A tryptophan on a strand of a bacterial 3D domain-containing protein is the landmark of this target site, which also offers other aromatic rings, an open strand edge and charged loops.

Target sequence: METTGYCKCGKCCGWERNIFLQPVYSSGPNKGKPKKVGITASGTKADIGTIAADPNYYPFGTIMYIPGYGWGCVEDVGGAIKGQHIDLFFKSHKKALEWGRKTVEVQIWKPKS

Starting design, a 64-residue minibinder: GSYREQAREMLKQYSLKRLRAMKSRLQNTEPWPRGSPQYQEMAKILLEVLDEEIRRQEERERRQ

Structure prediction before any mutation:
Amino acid sequence: METTGYCKCGKCCGWERNIFLQPVYSSGPNKGKPKKVGITASGTKADIGTIAADPNYYPFGTIMYIPGYGWGCVEDVGGAIKGQHIDLFFKSHKKALEWGRKTVEVQIWKPKS
Amino acid sequence: GSYREQAREMLKQYSLKRLRAMKSRLQNTEPWPRGSPQYQEMAKILLEVLDEEIRRQEERERRQ
Repeated sequence: METTGYCKCGKCCGWERNIFLQPVYSSGPNKGKPKKVGITASGTKADIGTIAADPNYYPFGTIMYIPGYGWGCVEDVGGAIKGQHIDLFFKSHKKALEWGRKTVEVQIWKPKS
Repeated sequence: GSYREQAREMLKQYSLKRLRAMKSRLQNTEPWPRGSPQYQEMAKILLEVLDEEIRRQEERERRQ
């Protein structure tokens, strides 16, 4: 699977501060609307082990083992995260950039139907 | 193995609430694709480490 890294910063998560210094979406259909920084699409607090994935392939609750990163759970989504691409959460932008973009063999456990 | 030690190092960073949530999720999953004994063993190892860390954090909270 192709993997990238992200953190909660505005560059990774598509938010910026408005003229009142409030975090708002920087693009897409919600542009300008308030953003809850650090909260995943499934409502959890993003932390090491949070994975953003395409919910059509990897439902929330999917467990993954990613060589070099460790264990994770699909809890998030992203506009650019489609198909067999996953985005791995890191606590810092530096760590996310150090991961880069790389293809790894991921082990997967999907929720039971 | 290294799966066990990697899990221990990672899960020490989790809160008790998050550990319990991960355990519940793991118990409601199955390997994909199905039928891999290796994936079943990996999940067993993760569950053991989750239980170990949950017990350790519960004991710590009781003593405070």

The binder has three helices and a short strand. Its Thr29, Pro31, Tyr39, Met42 and Ala43 surround that tryptophan, target Trp109, while its Met10, Met42 and Leu46 cover target Trp71. Binder residues 28, 30 and 32 pair backbone to backbone with the target, and two helix 2 arginines reach acidic target residues.

All structures and binding effects described here are computed, not measured. Each variant alters the current lead, meaning the best binder so far, and is compared with it.

## Variant 1

What happens when Gln13Arg adds a positive charge to helix 1?

Result: The variant ranks lower. Gln13 grazes target Ile48 and Lys91, whereas arginine only brushes target Tyr69. Binder Arg18 also switches its salt bridge from target Asp47 to Glu75, though these contacts do not clearly explain the drop.

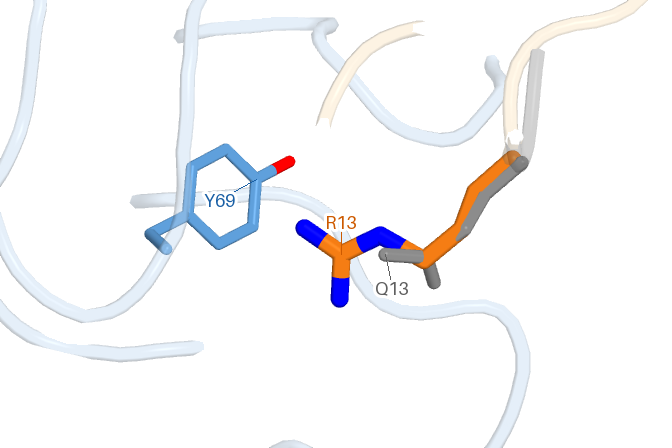
Gln13Arg near target Tyr69, with the old binder laid onto the new pose (old side chain gray, new orange, target blue). These views use one predicted model apiece and draw its polar contacts as dashes; some don't hold up in repeat predictions, and the text doesn't count them.

## Variant 2

How does Arg25Asp/Trp32Phe/Tyr39Phe, a charge reversal with two aromatic swaps, fare?

Result: It is inferior by the score. Both phenylalanines keep their predecessors' contacts. In helix 2, Asp25 loses arginine's salt bridge to target Glu75 and hardly reaches the surface. That makes it the likeliest cause, though it is not tested alone.

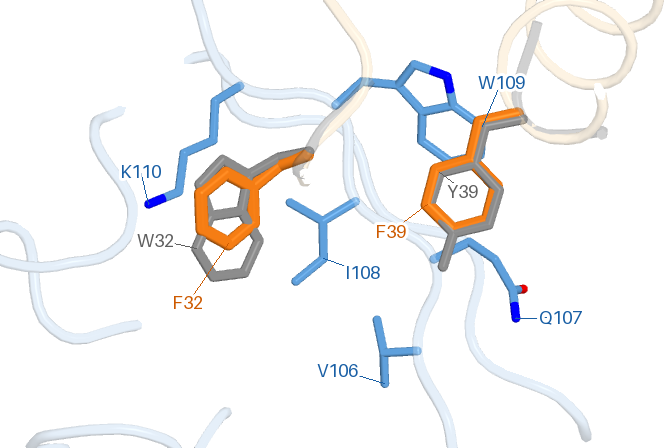
Trp32Phe and Tyr39Phe beside the target stretch from Val106 to Lys110.

## Variant 3

What does Tyr14Phe/Arg18Tyr/Pro31Ala do?

Result: The design ranks far lower, with no reliable placement on the target. In the current lead, binder Tyr14 and Arg18 hydrogen-bond to the backbone of target Ile48, Arg18 pairs with target Asp47, and binder Pro31 rests on target Trp109. A hydroxyl, a charge and a rigid ring vanish together, so their effects cannot be separated.

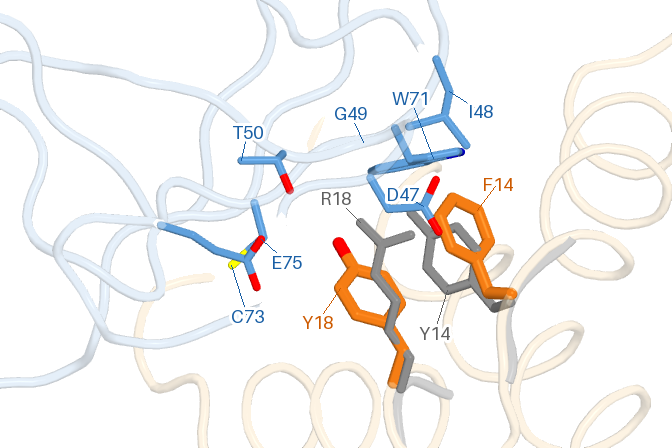
Tyr14Phe and Arg18Tyr near target Asp47, Ile48 and Trp71, with the variant laid onto the earlier pose.

## Variant 4

Does Met42Tyr, in helix 3, suit its aromatic surroundings?

Result: It ranks lower. Methionine touches target Tyr65, Trp71, Gln107 and Trp109, and tyrosine keeps only the last two. Binder Tyr3 gains contact with target Trp71, and binder Arg18 again changes partners. A rigid ring may fit this space less well than a flexible chain.

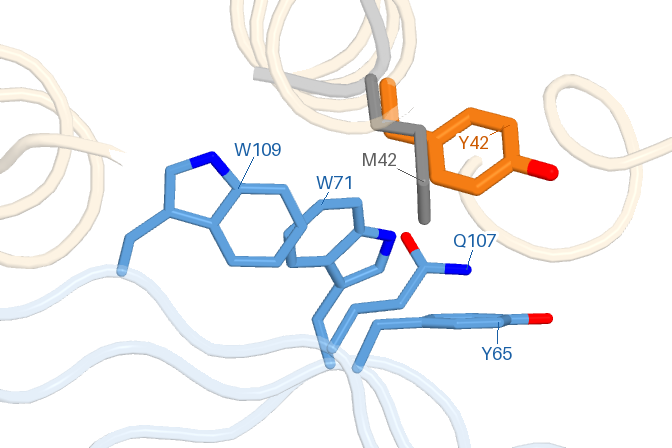
Met42Tyr among target Tyr65, Trp71, Gln107 and Trp109.

## Variant 5

What follows when Glu30Ala shortens a side chain on the binder's strand?

Result: The variant is far inferior by the score, and its position on the target becomes uncertain. Glu30 shares a backbone hydrogen bond with target Lys110 and lies against target Lys112. Alanine could make the same backbone bond, so the side chain seems to matter, perhaps by placing negative charge near two lysines.

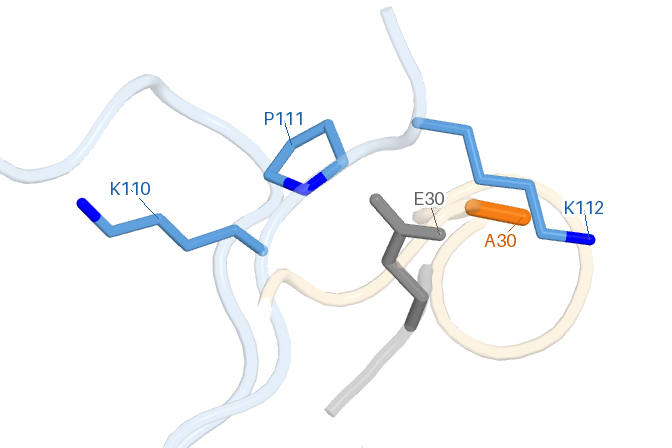
Glu30Ala near target Lys110, Pro111 and Lys112, superimposed on the earlier pose.

## Variant 6

How does the binder respond to Met10Leu/Arg25Ile/Leu46Lys, one substitution per helix?

Result: It ranks far lower and yields no dependable complex. Met10 and Leu46 normally cover target Trp71, while Arg25 pairs with target Glu75. Burying lysine's charge could be costly, but the other substitutions may contribute.

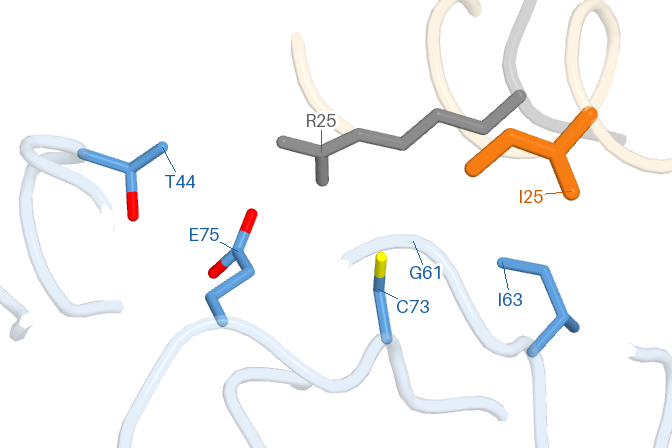
Arg25Ile near target Ile63, Cys73 and Glu75.

## Variant 7

What comes of Trp32Gln, in the loop after the binder's strand?

Result: The variant ranks higher and becomes the current lead. Like tryptophan, glutamine makes a backbone hydrogen bond with target Ile108 and lies against target Ile108 and Lys110. The large ring appears unnecessary, although the unchanged contacts leave the gain unexplained.

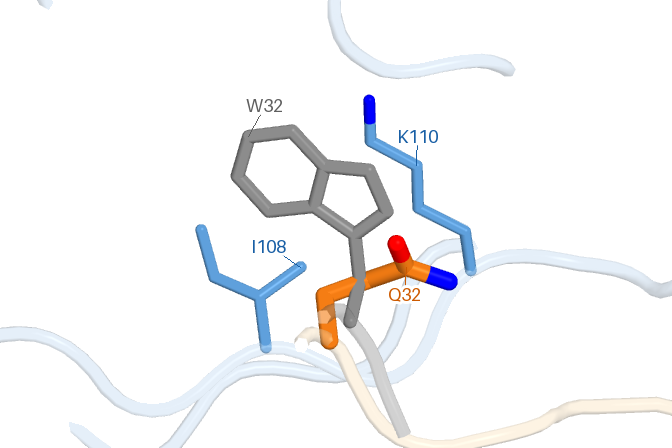
Trp32Gln beside target Ile108 and Lys110.

## Variant 8

With Gln32 carried forward, how does Arg18Met/Ala21Arg/Asn28Gln in helix 2 compare?

Result: It is superior by the score, and all three substitutions join the current lead. Met18 gives up arginine's bonds to target Asp47 and Ile48 and settles against target Gly49. Where Ala21 has no lasting contact, Arg21 reaches target Thr44 and forms a salt bridge with target Glu75. Gln28 keeps the backbone bond to target Lys112.

Elsewhere, binder Tyr14 gains a hydrogen bond to the backbone of target Trp71, and binder Gln6 loses one to target Tyr65. The new salt bridge plausibly helps, but no substitution can take sole credit.

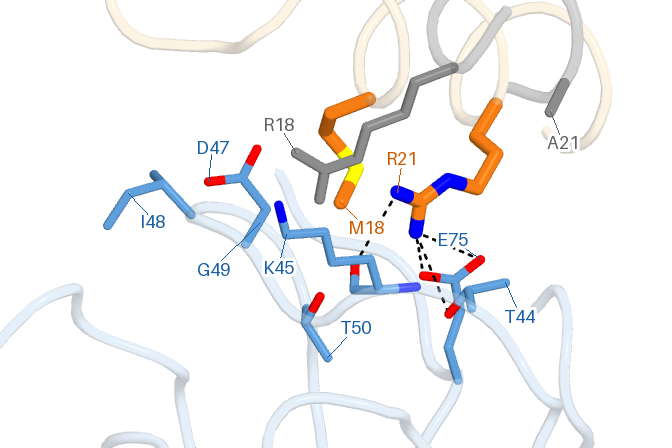
Arg18Met and Ala21Arg near target Thr44, Asp47, Gly49 and Glu75.

## Variant 9

Where does Tyr3Val/Arg21Tyr/Leu26Val place the design?

Result: It ranks far lower. In helix 1, Val3 loses tyrosine's contact with target Trp71. Tyr21 replaces the salt bridge to target Glu75 with a hydrogen bond, and Val26 still touches target Ile63 but no longer Trp109. Thinner cover on both tryptophans and the missing charge pair may each contribute.

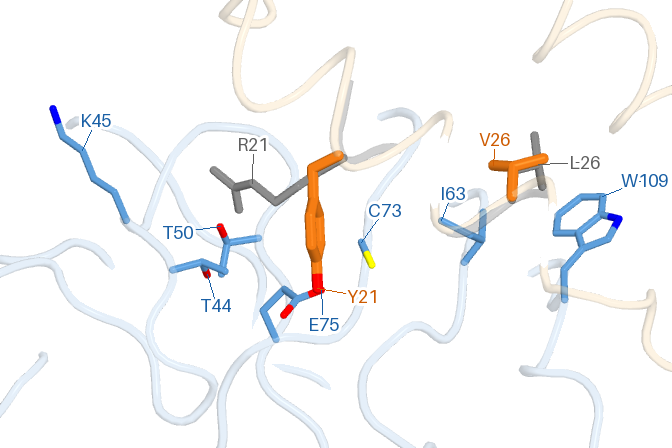
Arg21Tyr and Leu26Val near target Thr44, Ile63, Glu75 and Trp109.

## Variant 10

What does Gln13Arg do on the current lead?

Result: The ranking is about the same, and Gln13 stays. Arginine trades contact with target Ile48 for a hydrogen bond to the backbone of target Tyr69. Comparison with variant 1 suggests that a substitution's effect depends on the surrounding sequence.

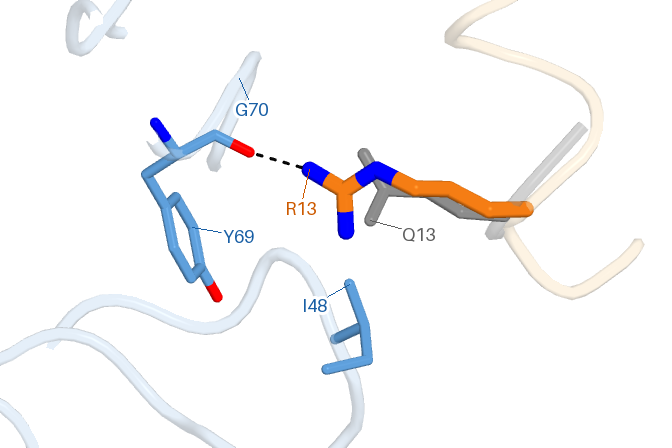
Gln13Arg near target Ile48, Tyr69 and Gly70.

## Variant 11

How does Arg21Met/Leu26Met/Tyr39Glu perform?

Result: By the score, it is far inferior. Met21 still touches target Thr44 and Glu75 but cannot form a salt bridge, while Met26 preserves leucine's contacts. In helix 3, Glu39 only skims target Gln107 and Trp109, losing tyrosine's packing and backbone hydrogen bond. The losses at binder positions 21 and 39 are the likelier causes.

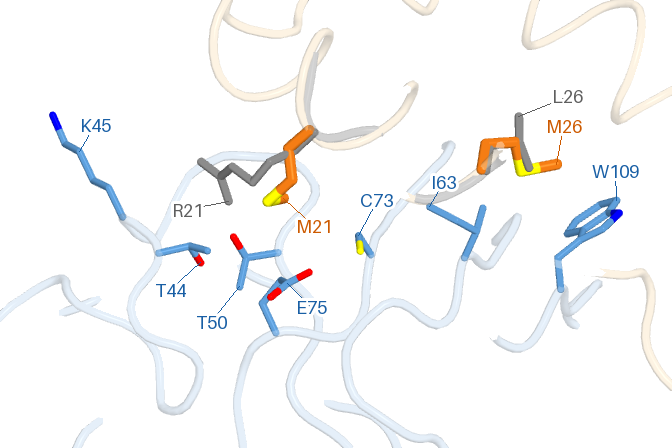
Arg21Met and Leu26Met near target Thr44, Ile63, Glu75 and Trp109.

## Variant 12

What if Gln13Trp/Arg25Tyr/Pro31Phe introduces three aromatic side chains?

Result: This combination ranks lower. Tyr25 adds a hydrogen bond to target Glu75, and Phe31 reaches target Gln107 as well as Trp109. However, Trp13 leaves target Ile48, and binder Arg21 and Tyr39 lose packing against target Glu75 and Trp109, respectively. The new rings may be displacing useful neighbors.

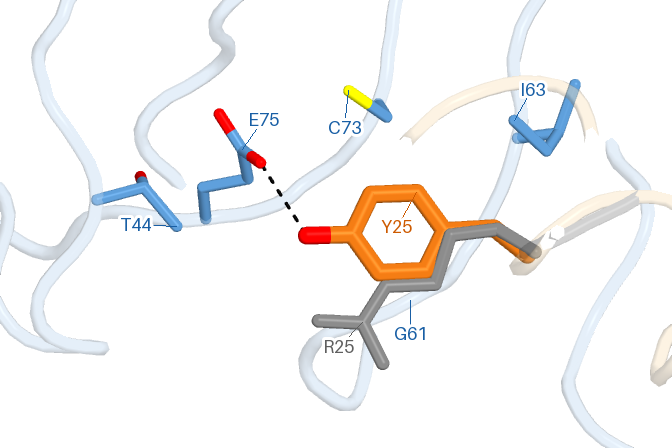
Arg25Tyr near target Gly61, Ile63, Cys73 and Glu75.

## Variant 13

Does Met10Ser, a small polar substitution in helix 1, change the ranking?

Result: The two designs are roughly level, and Met10 remains. Methionine rests on target Tyr65 and Gly70, whereas serine makes only glancing contact with target Gly70 and Trp71. That packing apparently contributes little in the current lead.

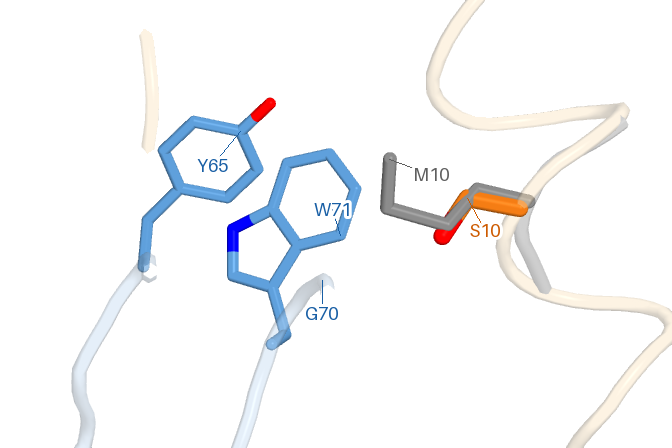
Met10Ser near target Tyr65, Gly70 and Trp71.

## Variant 14

What is the effect of Leu26Ile/Gln32Glu/Met42Ser?

Result: The score marks it as inferior. Ile26 keeps leucine's contacts, and Glu32 adds a salt bridge to target Lys110. Ser42 loses target Trp71 and Gln107 and scarcely reaches Trp109. Serine may be too small here, but its effect is not isolated.

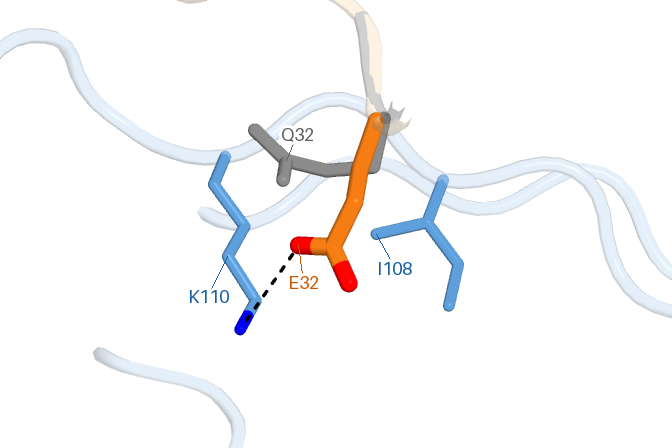
Gln32Glu beside target Ile108 and Lys110.

## Variant 15

How does Met42Gln, polar but similar in length, compare?

Result: It ranks about equally, so Met42 is kept. Glutamine loses target Trp71 and only brushes target Gln107 and Trp109. Lost contacts alone therefore seem insufficient to explain the tyrosine and serine variants, and size and flexibility may matter more.

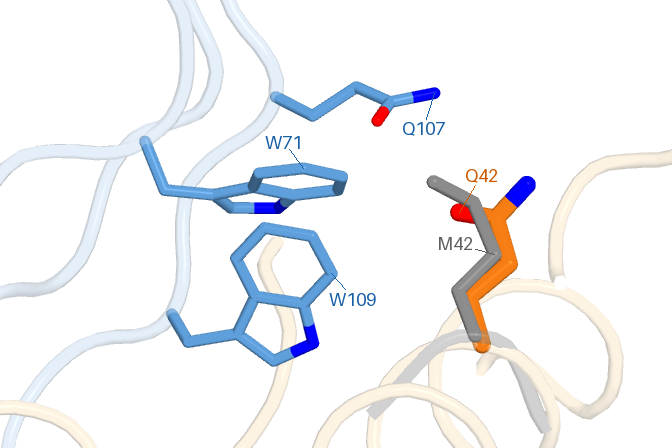
Met42Gln near target Trp71, Gln107 and Trp109.

## Variant 16

What happens with Met22Pro/Thr29Gln/Tyr39Arg?

Result: The variant ranks far lower, and no trustworthy binding arrangement emerges. In the current lead, Met22 touches target Trp71, while Thr29 and Tyr39 flank target Trp109. Proline could disrupt helix 2, and the other substitutions could disturb the enclosure around target Trp109.

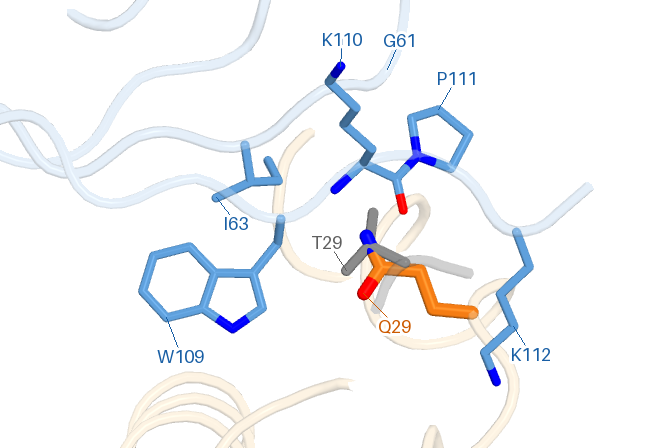
Thr29Gln near target Trp109, Lys110 and Pro111, superimposed on the earlier pose.

## The best design and its lessons

Variant 8 is the best overall. It carries Arg18Met/Ala21Arg/Asn28Gln/Trp32Gln, ranks far higher than the start, and has a confidently predicted interface.

Final sequence: GSYREQAREMLKQYSLKMLRRMKSRLQQTEPQPRGSPQYQEMAKILLEVLDEEIRRQEERERRQ

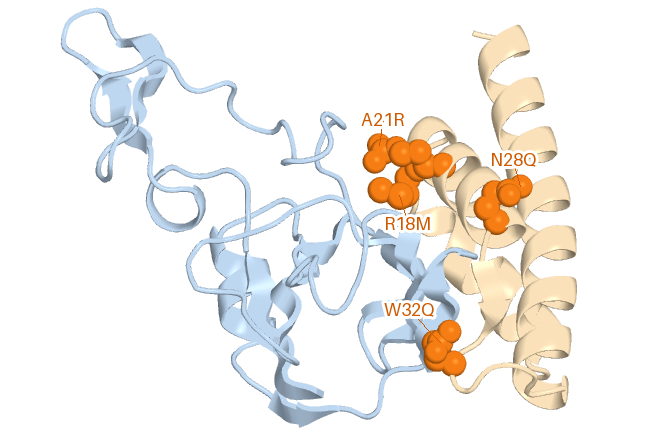
The final complex, with the target pale blue, the binder pale orange and the substituted side chains as orange spheres.

The predictions favor a binder that pairs its backbone at positions 28, 30 and 32 with target Lys112, Lys110 and Ile108. Glutamate is strongly preferred to alanine at 30, and glutamine is preferred to tryptophan at 32.

They also favor uncharged packing around the target's tryptophans: binder Leu26, Thr29, Pro31, Tyr39 and Ala43 around target Trp109, and binder Tyr3, Tyr14, Met22 and Leu46 around target Trp71. An arginine on helix 2 complements target Glu75. Evidence for these preferences comes from contacts and combined substitutions, so it is less certain. Binder position 42, between the tryptophans, suits a flexible, medium-length chain, while position 10 tolerates serine.

The predictions argue against tyrosine at 42 and, more tentatively, against proline within helix 2, charges at 39 or 46, aspartate at 25, and extra rings that crowd existing contacts.